The starting design was a 118-residue nanobody set against a barstar (barnase inhibitor) domain-containing protein from Intrasporangiaceae.

Target sequence: MIRTIGPKVDLAGLIADAIEEGREVHVVEATETKQGTLEAFAEALDFPGWFGHNLDALADCLDHLAEHATQPWELIVDHVAALRAADDPAYTGLHLVLADLTLRHPSIHVTLLAR

Starting nanobody sequence: QVQLVETGGGLVQPGGSLKLSCAASGSVSRIYLMGWYRQAPGKQRELVATMSTGGTTRSEDSVKGRFTISRDNAKNTVYLQMNSLKPEDTAVYYCNAFDLYRSERQYWGQGTQVTVSS

Computed backbone of the complex, before any changes:
Amino acid sequence: MIRTIGPKVDLAGLIADAIEEGREVHVVEATETKQGTLEAFAEALDFPGWFGHNLDALADCLDHLAEHATQPWELIVDHVAALRAADDPAYTGLHLVLADLTLRHPSIHVTLLAR
Amino acid sequence: QVQLVETGGGLVQPGGSLKLSCAASGSVSRIYLMGWYRQAPGKQRELVATMSTGGTTRSEDSVKGRFTISRDNAKNTVYLQMNSLKPEDTAVYYCNAFDLYRSERQYWGQGTQVTVSS
């Protein structure tokens, strides 16, 4: 499941709800650039050193982590509106990667914060 | 890298009060959200109350007006004042801390038992 919320967001409430559901919560802060956003994913999720810093590599790293996950996830990506406004193709590509992730791994929920 | 220690649980009669404490230590400067969850035997864990670093609080409806979450920033400690306790409040109460900026984002305490019985 993937959803978009915003621009008015209760981030603390989203985190608390996911914790109550027994989900491992990951929060990634998107930036105005594709590369900055990819780096934010790598930092927040502690990607392995072989991460190639492109959308295909993002999909591979997320899939790798999802296959080894011991809990269902809540993956929150904050500030996606900033990326969309500055680089709409990058936003579209990111959304497709994350939507596909949720189809391949139904235990993963993705929440995009449009702010 | 963050350790949480809960204290203050115990046995109390219906209508009584308890104050739980959760002291955080270690790399505590980046904690975004702290809160209390509870789990009774055979039941799912449920949210009780949370407080963000900005002071915003949230409480589960069944405890509103009876439980109050508060924080001492100097001690990195959150408290849960529980008044008008009922038998259905009986559970293990767990403290949780959430850090936005780390790959490992959640930390749990060991839990403290609260028993409300005549």

Every complex described here was modelled, and every binding outcome is a prediction drawn from those models. Numbering is sequential along each chain and follows no antibody scheme.

The nanobody lay across a helix and a strand of the target. From CDR1, Y32 and L33 covered the helix around target A12 and I15, while framework residues Y37, R45, L47 and W108 gathered around target A16, I19 and E20. R58 of CDR2 formed a salt bridge with target D17. In CDR3, F98 and L100 spanned the two elements, between them touching target L11, I15, V25 and V27.

## Round 1: E104Q

E104Q, in CDR3, increased predicted affinity and was carried forward. The glutamate had made no steady contact, whereas the glutamine lay against target H26, V27 and A44 and hydrogen-bonded to the V27 backbone. A neutral amide was probably easier to bury there than a carboxylate.

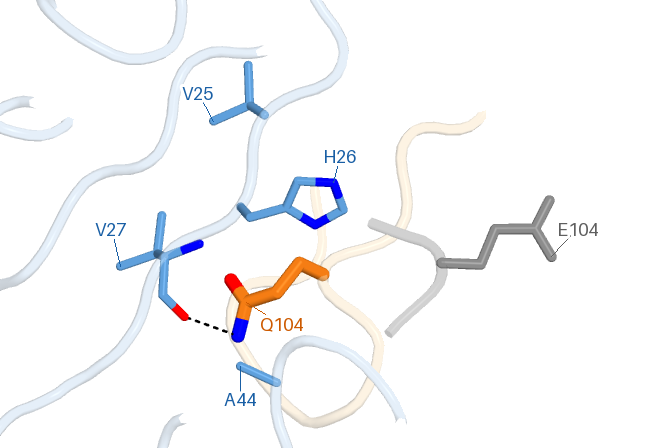
E104Q, with the old binder laid onto the new pose, showing the old side chain in gray, the new in orange and target V25, H26, V27 and A44 in blue. Only one of the repeated predictions is pictured each time, with dashes for its possible hydrogen bonds; some don't hold up in repeat predictions, and the text doesn't count them.

## Round 2: F98V

The CDR3 edit F98V was computed to be unfavorable and was dropped. Phenylalanine had reached target I15, V25 and V27, but valine kept only I15, and binder L100 shifted from target L11 to I15. Valine appeared too short to bridge helix and strand.

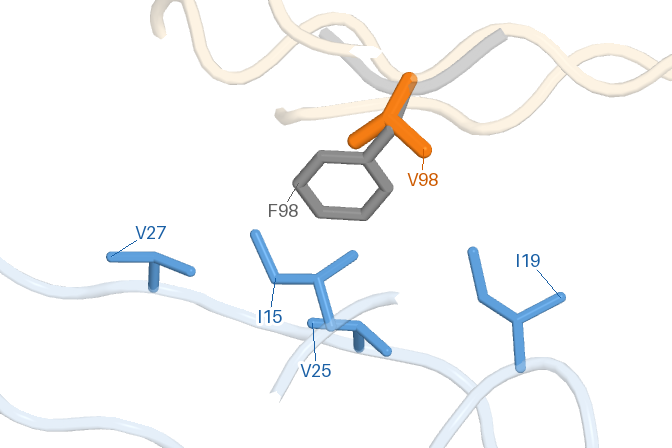
F98V beside target I15, I19, V25 and V27.

## Round 3: L100R

L100R, also in CDR3, left predicted affinity about the same, and the running best stood. Hydrophobic contact with target L11 and V27 gave way to a salt bridge with target E29, apparently an even exchange.

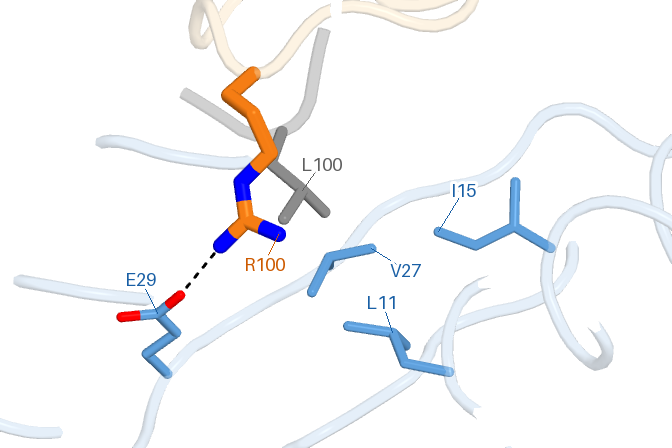
L100R with target L11, I15, V27 and E29.

## Round 4: Q104D

The predicted effect of Q104D was negative, so glutamine stayed. Aspartate preserved the contacts with target H26 and V27, including the backbone hydrogen bond, but no longer reached target A44. Its shorter length, its negative charge or both may have been responsible.

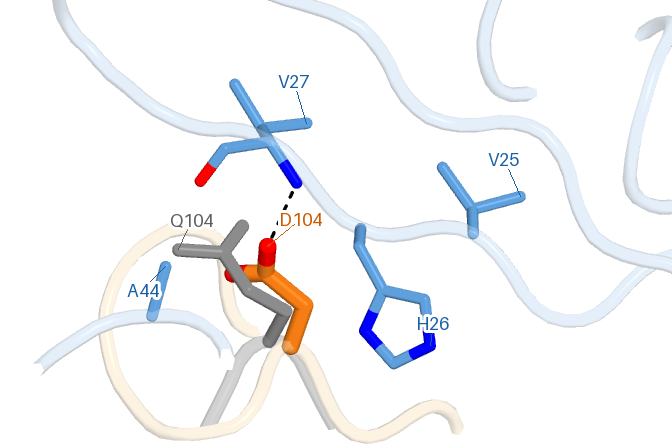
Q104D near target V25, H26, V27 and A44.

## Round 5: Q106F

Q106F, in CDR3, was expected to hurt greatly and was rejected. Glutamine had rested on target I19 and hydrogen-bonded to the backbone of target R23. With phenylalanine the nanobody could not be placed reliably, so crowding by the ring remained only a conjecture.

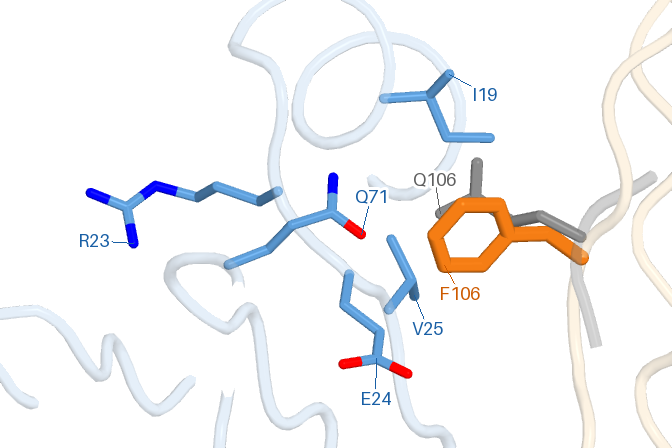
Q106F with target I19, R23, E24 and V25.

## Round 6: R105N

Predicted affinity increased with the CDR3 edit R105N, which entered the running best. Although arginine had touched target H26 at the start, it had no steady partner by this stage. Asparagine hydrogen-bonded to the backbone of target V25, and binder Y101 gained contacts with target V27, V28 and E29. The short amide may have let the loop settle along the strand.

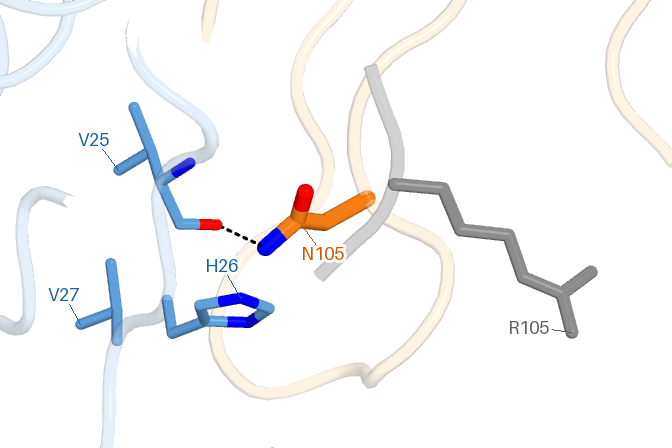
R105N alongside target V25, H26 and V27.

## Round 7: T50I

T50I, in CDR2, was computed to be neutral and was not kept. Threonine had only grazed target A16; isoleucine packed against both A12 and A16, and binder R58 reached target G13. Those gains were perhaps offset as binder L47, N96 and Q106 each lost an interaction, with target E20, I19 and R23 respectively.

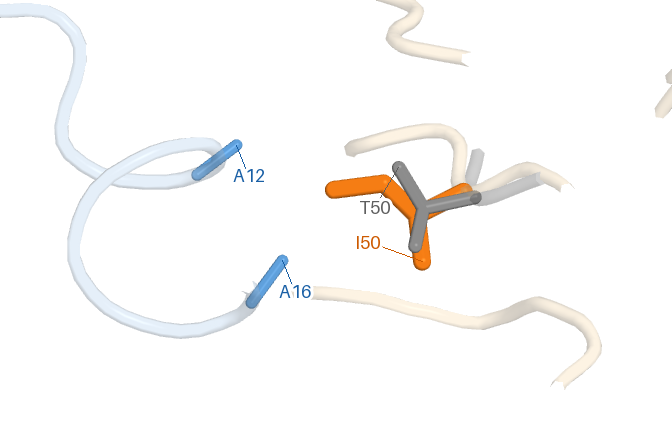
T50I beside target A12 and A16.

## Round 8: L100T

L100T decreased predicted affinity and was set aside. Leucine had packed against target L11 and V27, while threonine merely brushed I15 and V27. Binder Y101 also lost its contact with target V28 and a hydrogen bond to target D78. Unlike arginine, this small polar residue seemed to offer nothing in return for the lost packing.

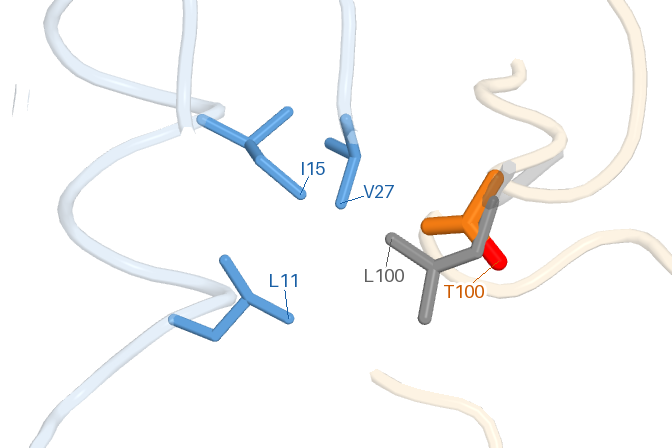
L100T with target L11, I15 and V27.

## Round 9: F98W

F98W had a strongly negative predicted effect, and phenylalanine remained. Tryptophan kept target I15 and V25 but exchanged V27 for I19. Although binder Y101 gained packing against target D78, binder Y32 and L33 lost target I15, and binder Y37 lost target E20. The larger ring probably disturbed the fit along the helix.

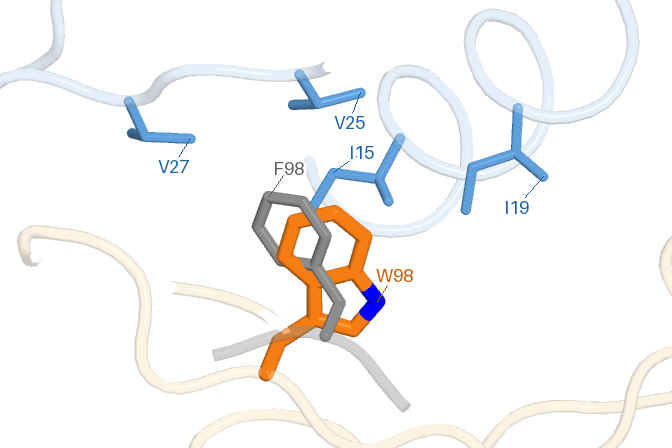
F98W among target I15, I19, V25 and V27.

## Round 10: R58K

The CDR2 edit R58K was expected neither to help nor to hurt, and arginine was retained. Lysine maintained the salt bridge with target D17, suggesting that either positive side chain could serve. Elsewhere, binder Y37 gained a hydrogen bond to the target A16 backbone, while binder Q106 lost its bond to target R23.

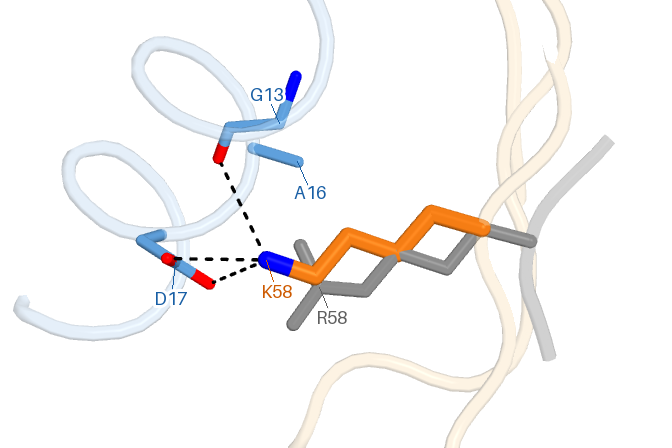
R58K near target G13, A16 and D17.

## Round 11: Y32L

With Y32L, in CDR1, predicted affinity decreased sharply, and the edit was discarded. Tyrosine had covered target L11, A12 and I15 and hydrogen-bonded to the A12 backbone. Leucine made only glancing contact with A12 and I15, and binder N96 lost target I19. A branched side chain was apparently a poor substitute for the broad ring.

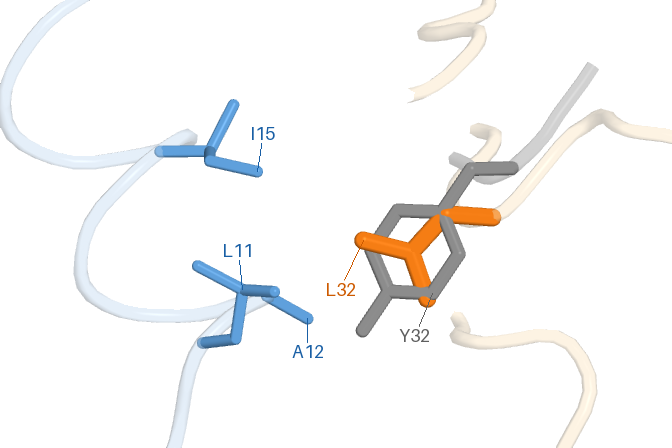
Y32L beside target L11, A12 and I15.

## Round 12: Y101M

Y101M, in CDR3, was computed to be unfavorable, leaving the running best unchanged. Tyrosine had lain across target V27, V28 and E29 and hydrogen-bonded to target D78; methionine found no lasting contact. Binder L33 gained target A16, but binder L100 and S103 lost target L11 and D46 respectively, suggesting that the ring also steadied its loop.

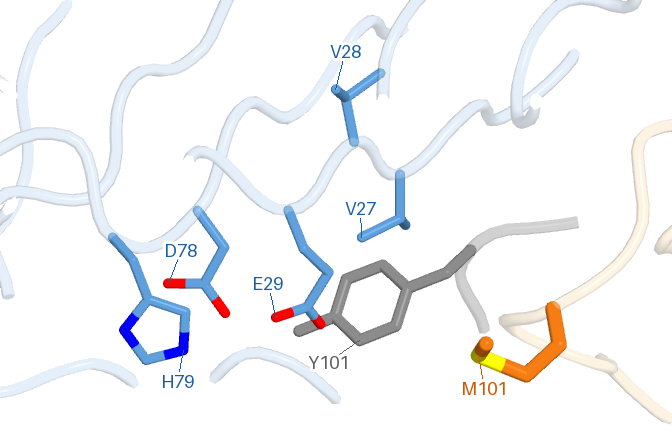
Y101M with target V27, V28, E29, D78 and H79.

## Round 13: S103Y

Predicted affinity was essentially unmoved by the CDR3 edit S103Y, which was not adopted. Serine had touched only target D46, and tyrosine added target H26 and L45. The contacts did not explain why this wider footprint brought no benefit.

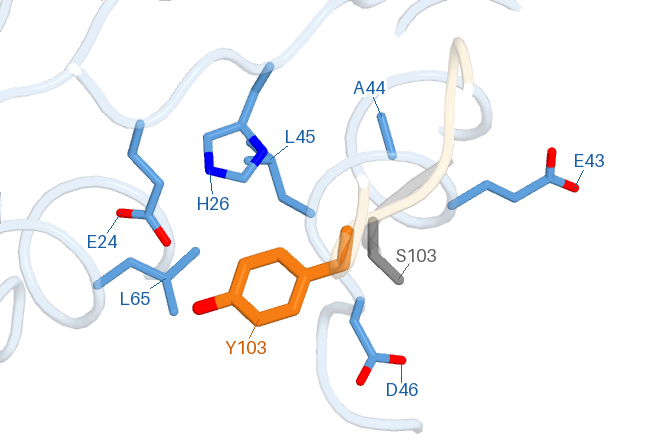
S103Y with nearby target residues, including H26, L45 and D46.

## Round 14: Y32F

The predicted effect of Y32F was neutral, and tyrosine stayed. Phenylalanine covered the same target residues, L11, A12 and I15, without the hydrogen bond to the A12 backbone. Taken with Y32L, this implied that the ring mattered more than its hydroxyl.

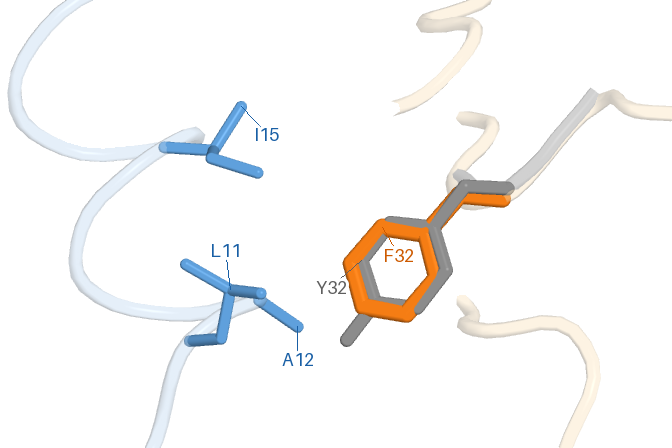
Y32F beside target L11, A12 and I15.

## Round 15: Q106N

Q106N was computed to be favorable and was carried forward. The shorter amide only skimmed target I19 and gave up the hydrogen bond to target R23, and binder N96 also lost target I19. However, binder Y37 gained a hydrogen bond to the target A16 backbone, and binder Y101 gained packing against target D78. The benefit may have come from better seating elsewhere, since the local contacts did not account for it.

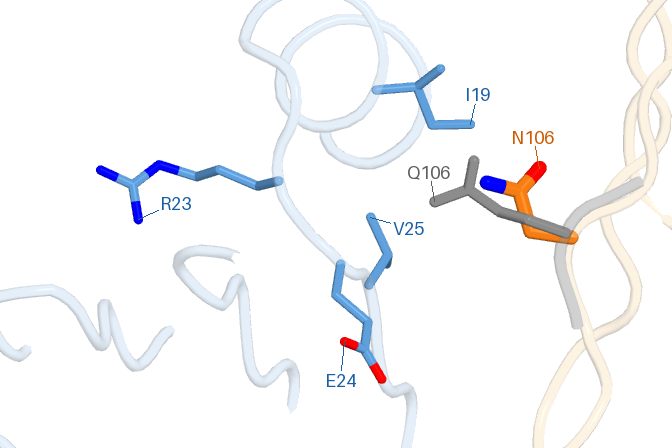
Q106N with target I19, R23, E24 and V25.

## Round 16: F98A

F98A decreased predicted affinity by a wide margin and was rejected. No dependable binding arrangement emerged, so new contacts could not be assigned. A methyl group presumably could not fill the space that phenylalanine had occupied among target I15, V25 and V27.

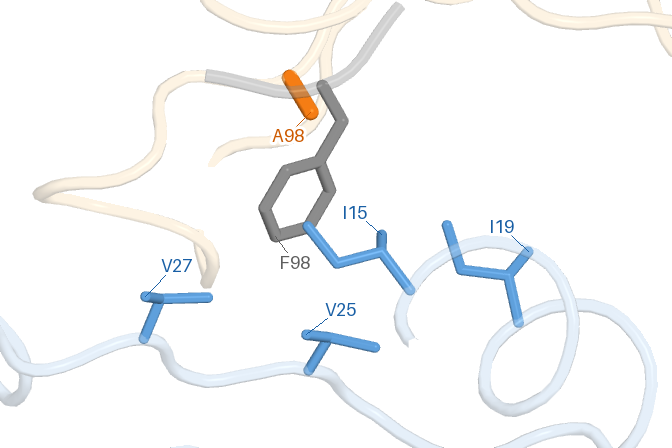
F98A with target I15, I19, V25 and V27.

## Round 17: S103G

S103G was expected to hurt, and serine was kept. Contact with target D46 was replaced by a hydrogen bond between the backbones of the glycine and target E43, while binder Y101 lost its packing against target D78. The flexibility of glycine may have loosened the loop.

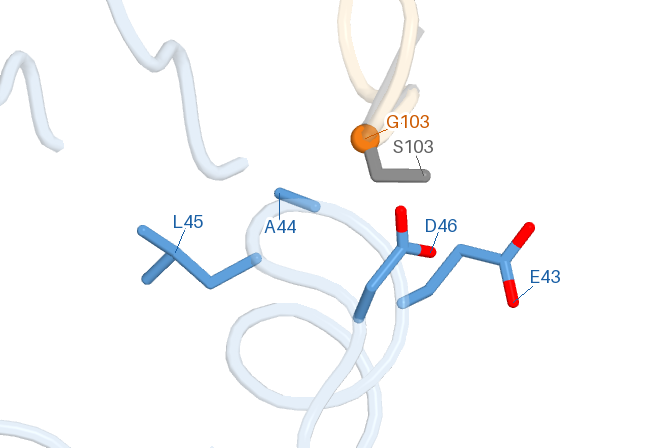
S103G near target E43, A44, L45 and D46.

## Round 18: Y101V

Y101V was computed to be strongly unfavorable and was dropped. Valine held none of the tyrosine's contacts with target V27, V28, E29 and D78. As with methionine, binder L100 lost target L11 and binder S103 lost target D46. Hydrophobicity alone seemed unable to replace the reach and hydrogen bonding of tyrosine.

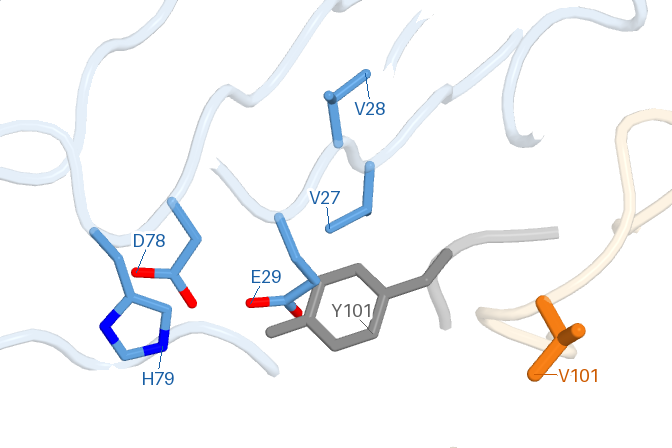
Y101V with target V27, V28, E29, D78 and H79.

## The final design and the target's preferences

The overall best design combined E104Q, R105N and Q106N, three consecutive CDR3 edits. Its predicted affinity was far higher than that of the starting design, and its interface was modelled with confidence.

Final nanobody sequence: QVQLVETGGGLVQPGGSLKLSCAASGSVSRIYLMGWYRQAPGKQRELVATMSTGGTTRSEDSVKGRFTISRDNAKNTVYLQMNSLKPEDTAVYYCNAFDLYRSQNNYWGQGTQVTVSS

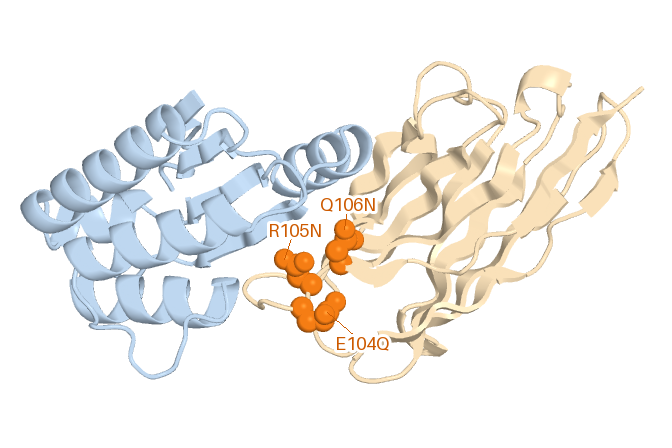
The whole final complex, with the target in pale blue, the binder in pale orange and the side chains changed by E104Q, R105N and Q106N as orange spheres.

The predictions favored an interface carried by three aromatic binder residues. Position 32 needed a ring, tyrosine or phenylalanine, over target L11, A12 and I15. Position 98 was best served by phenylalanine between helix and strand, with both smaller and larger replacements faring worse. Position 101 favored tyrosine, extending from target V27 to D78.

Around these anchors, the predictions preferred neutral amides at binder positions 104 to 106, with glutamine first and two asparagines following, and N105 bonded to the target V25 backbone. Binder position 58 accepted either arginine or lysine opposite target D17, and position 100 accepted leucine for packing or arginine for a salt bridge. Extra bulk at 50 or 103 added contacts without predicted gain. The binder substitutions to avoid, on this computed evidence, were non-aromatic residues at the three anchors, tryptophan at 98, threonine at 100, glycine at 103, an acid at 104 and phenylalanine at 106.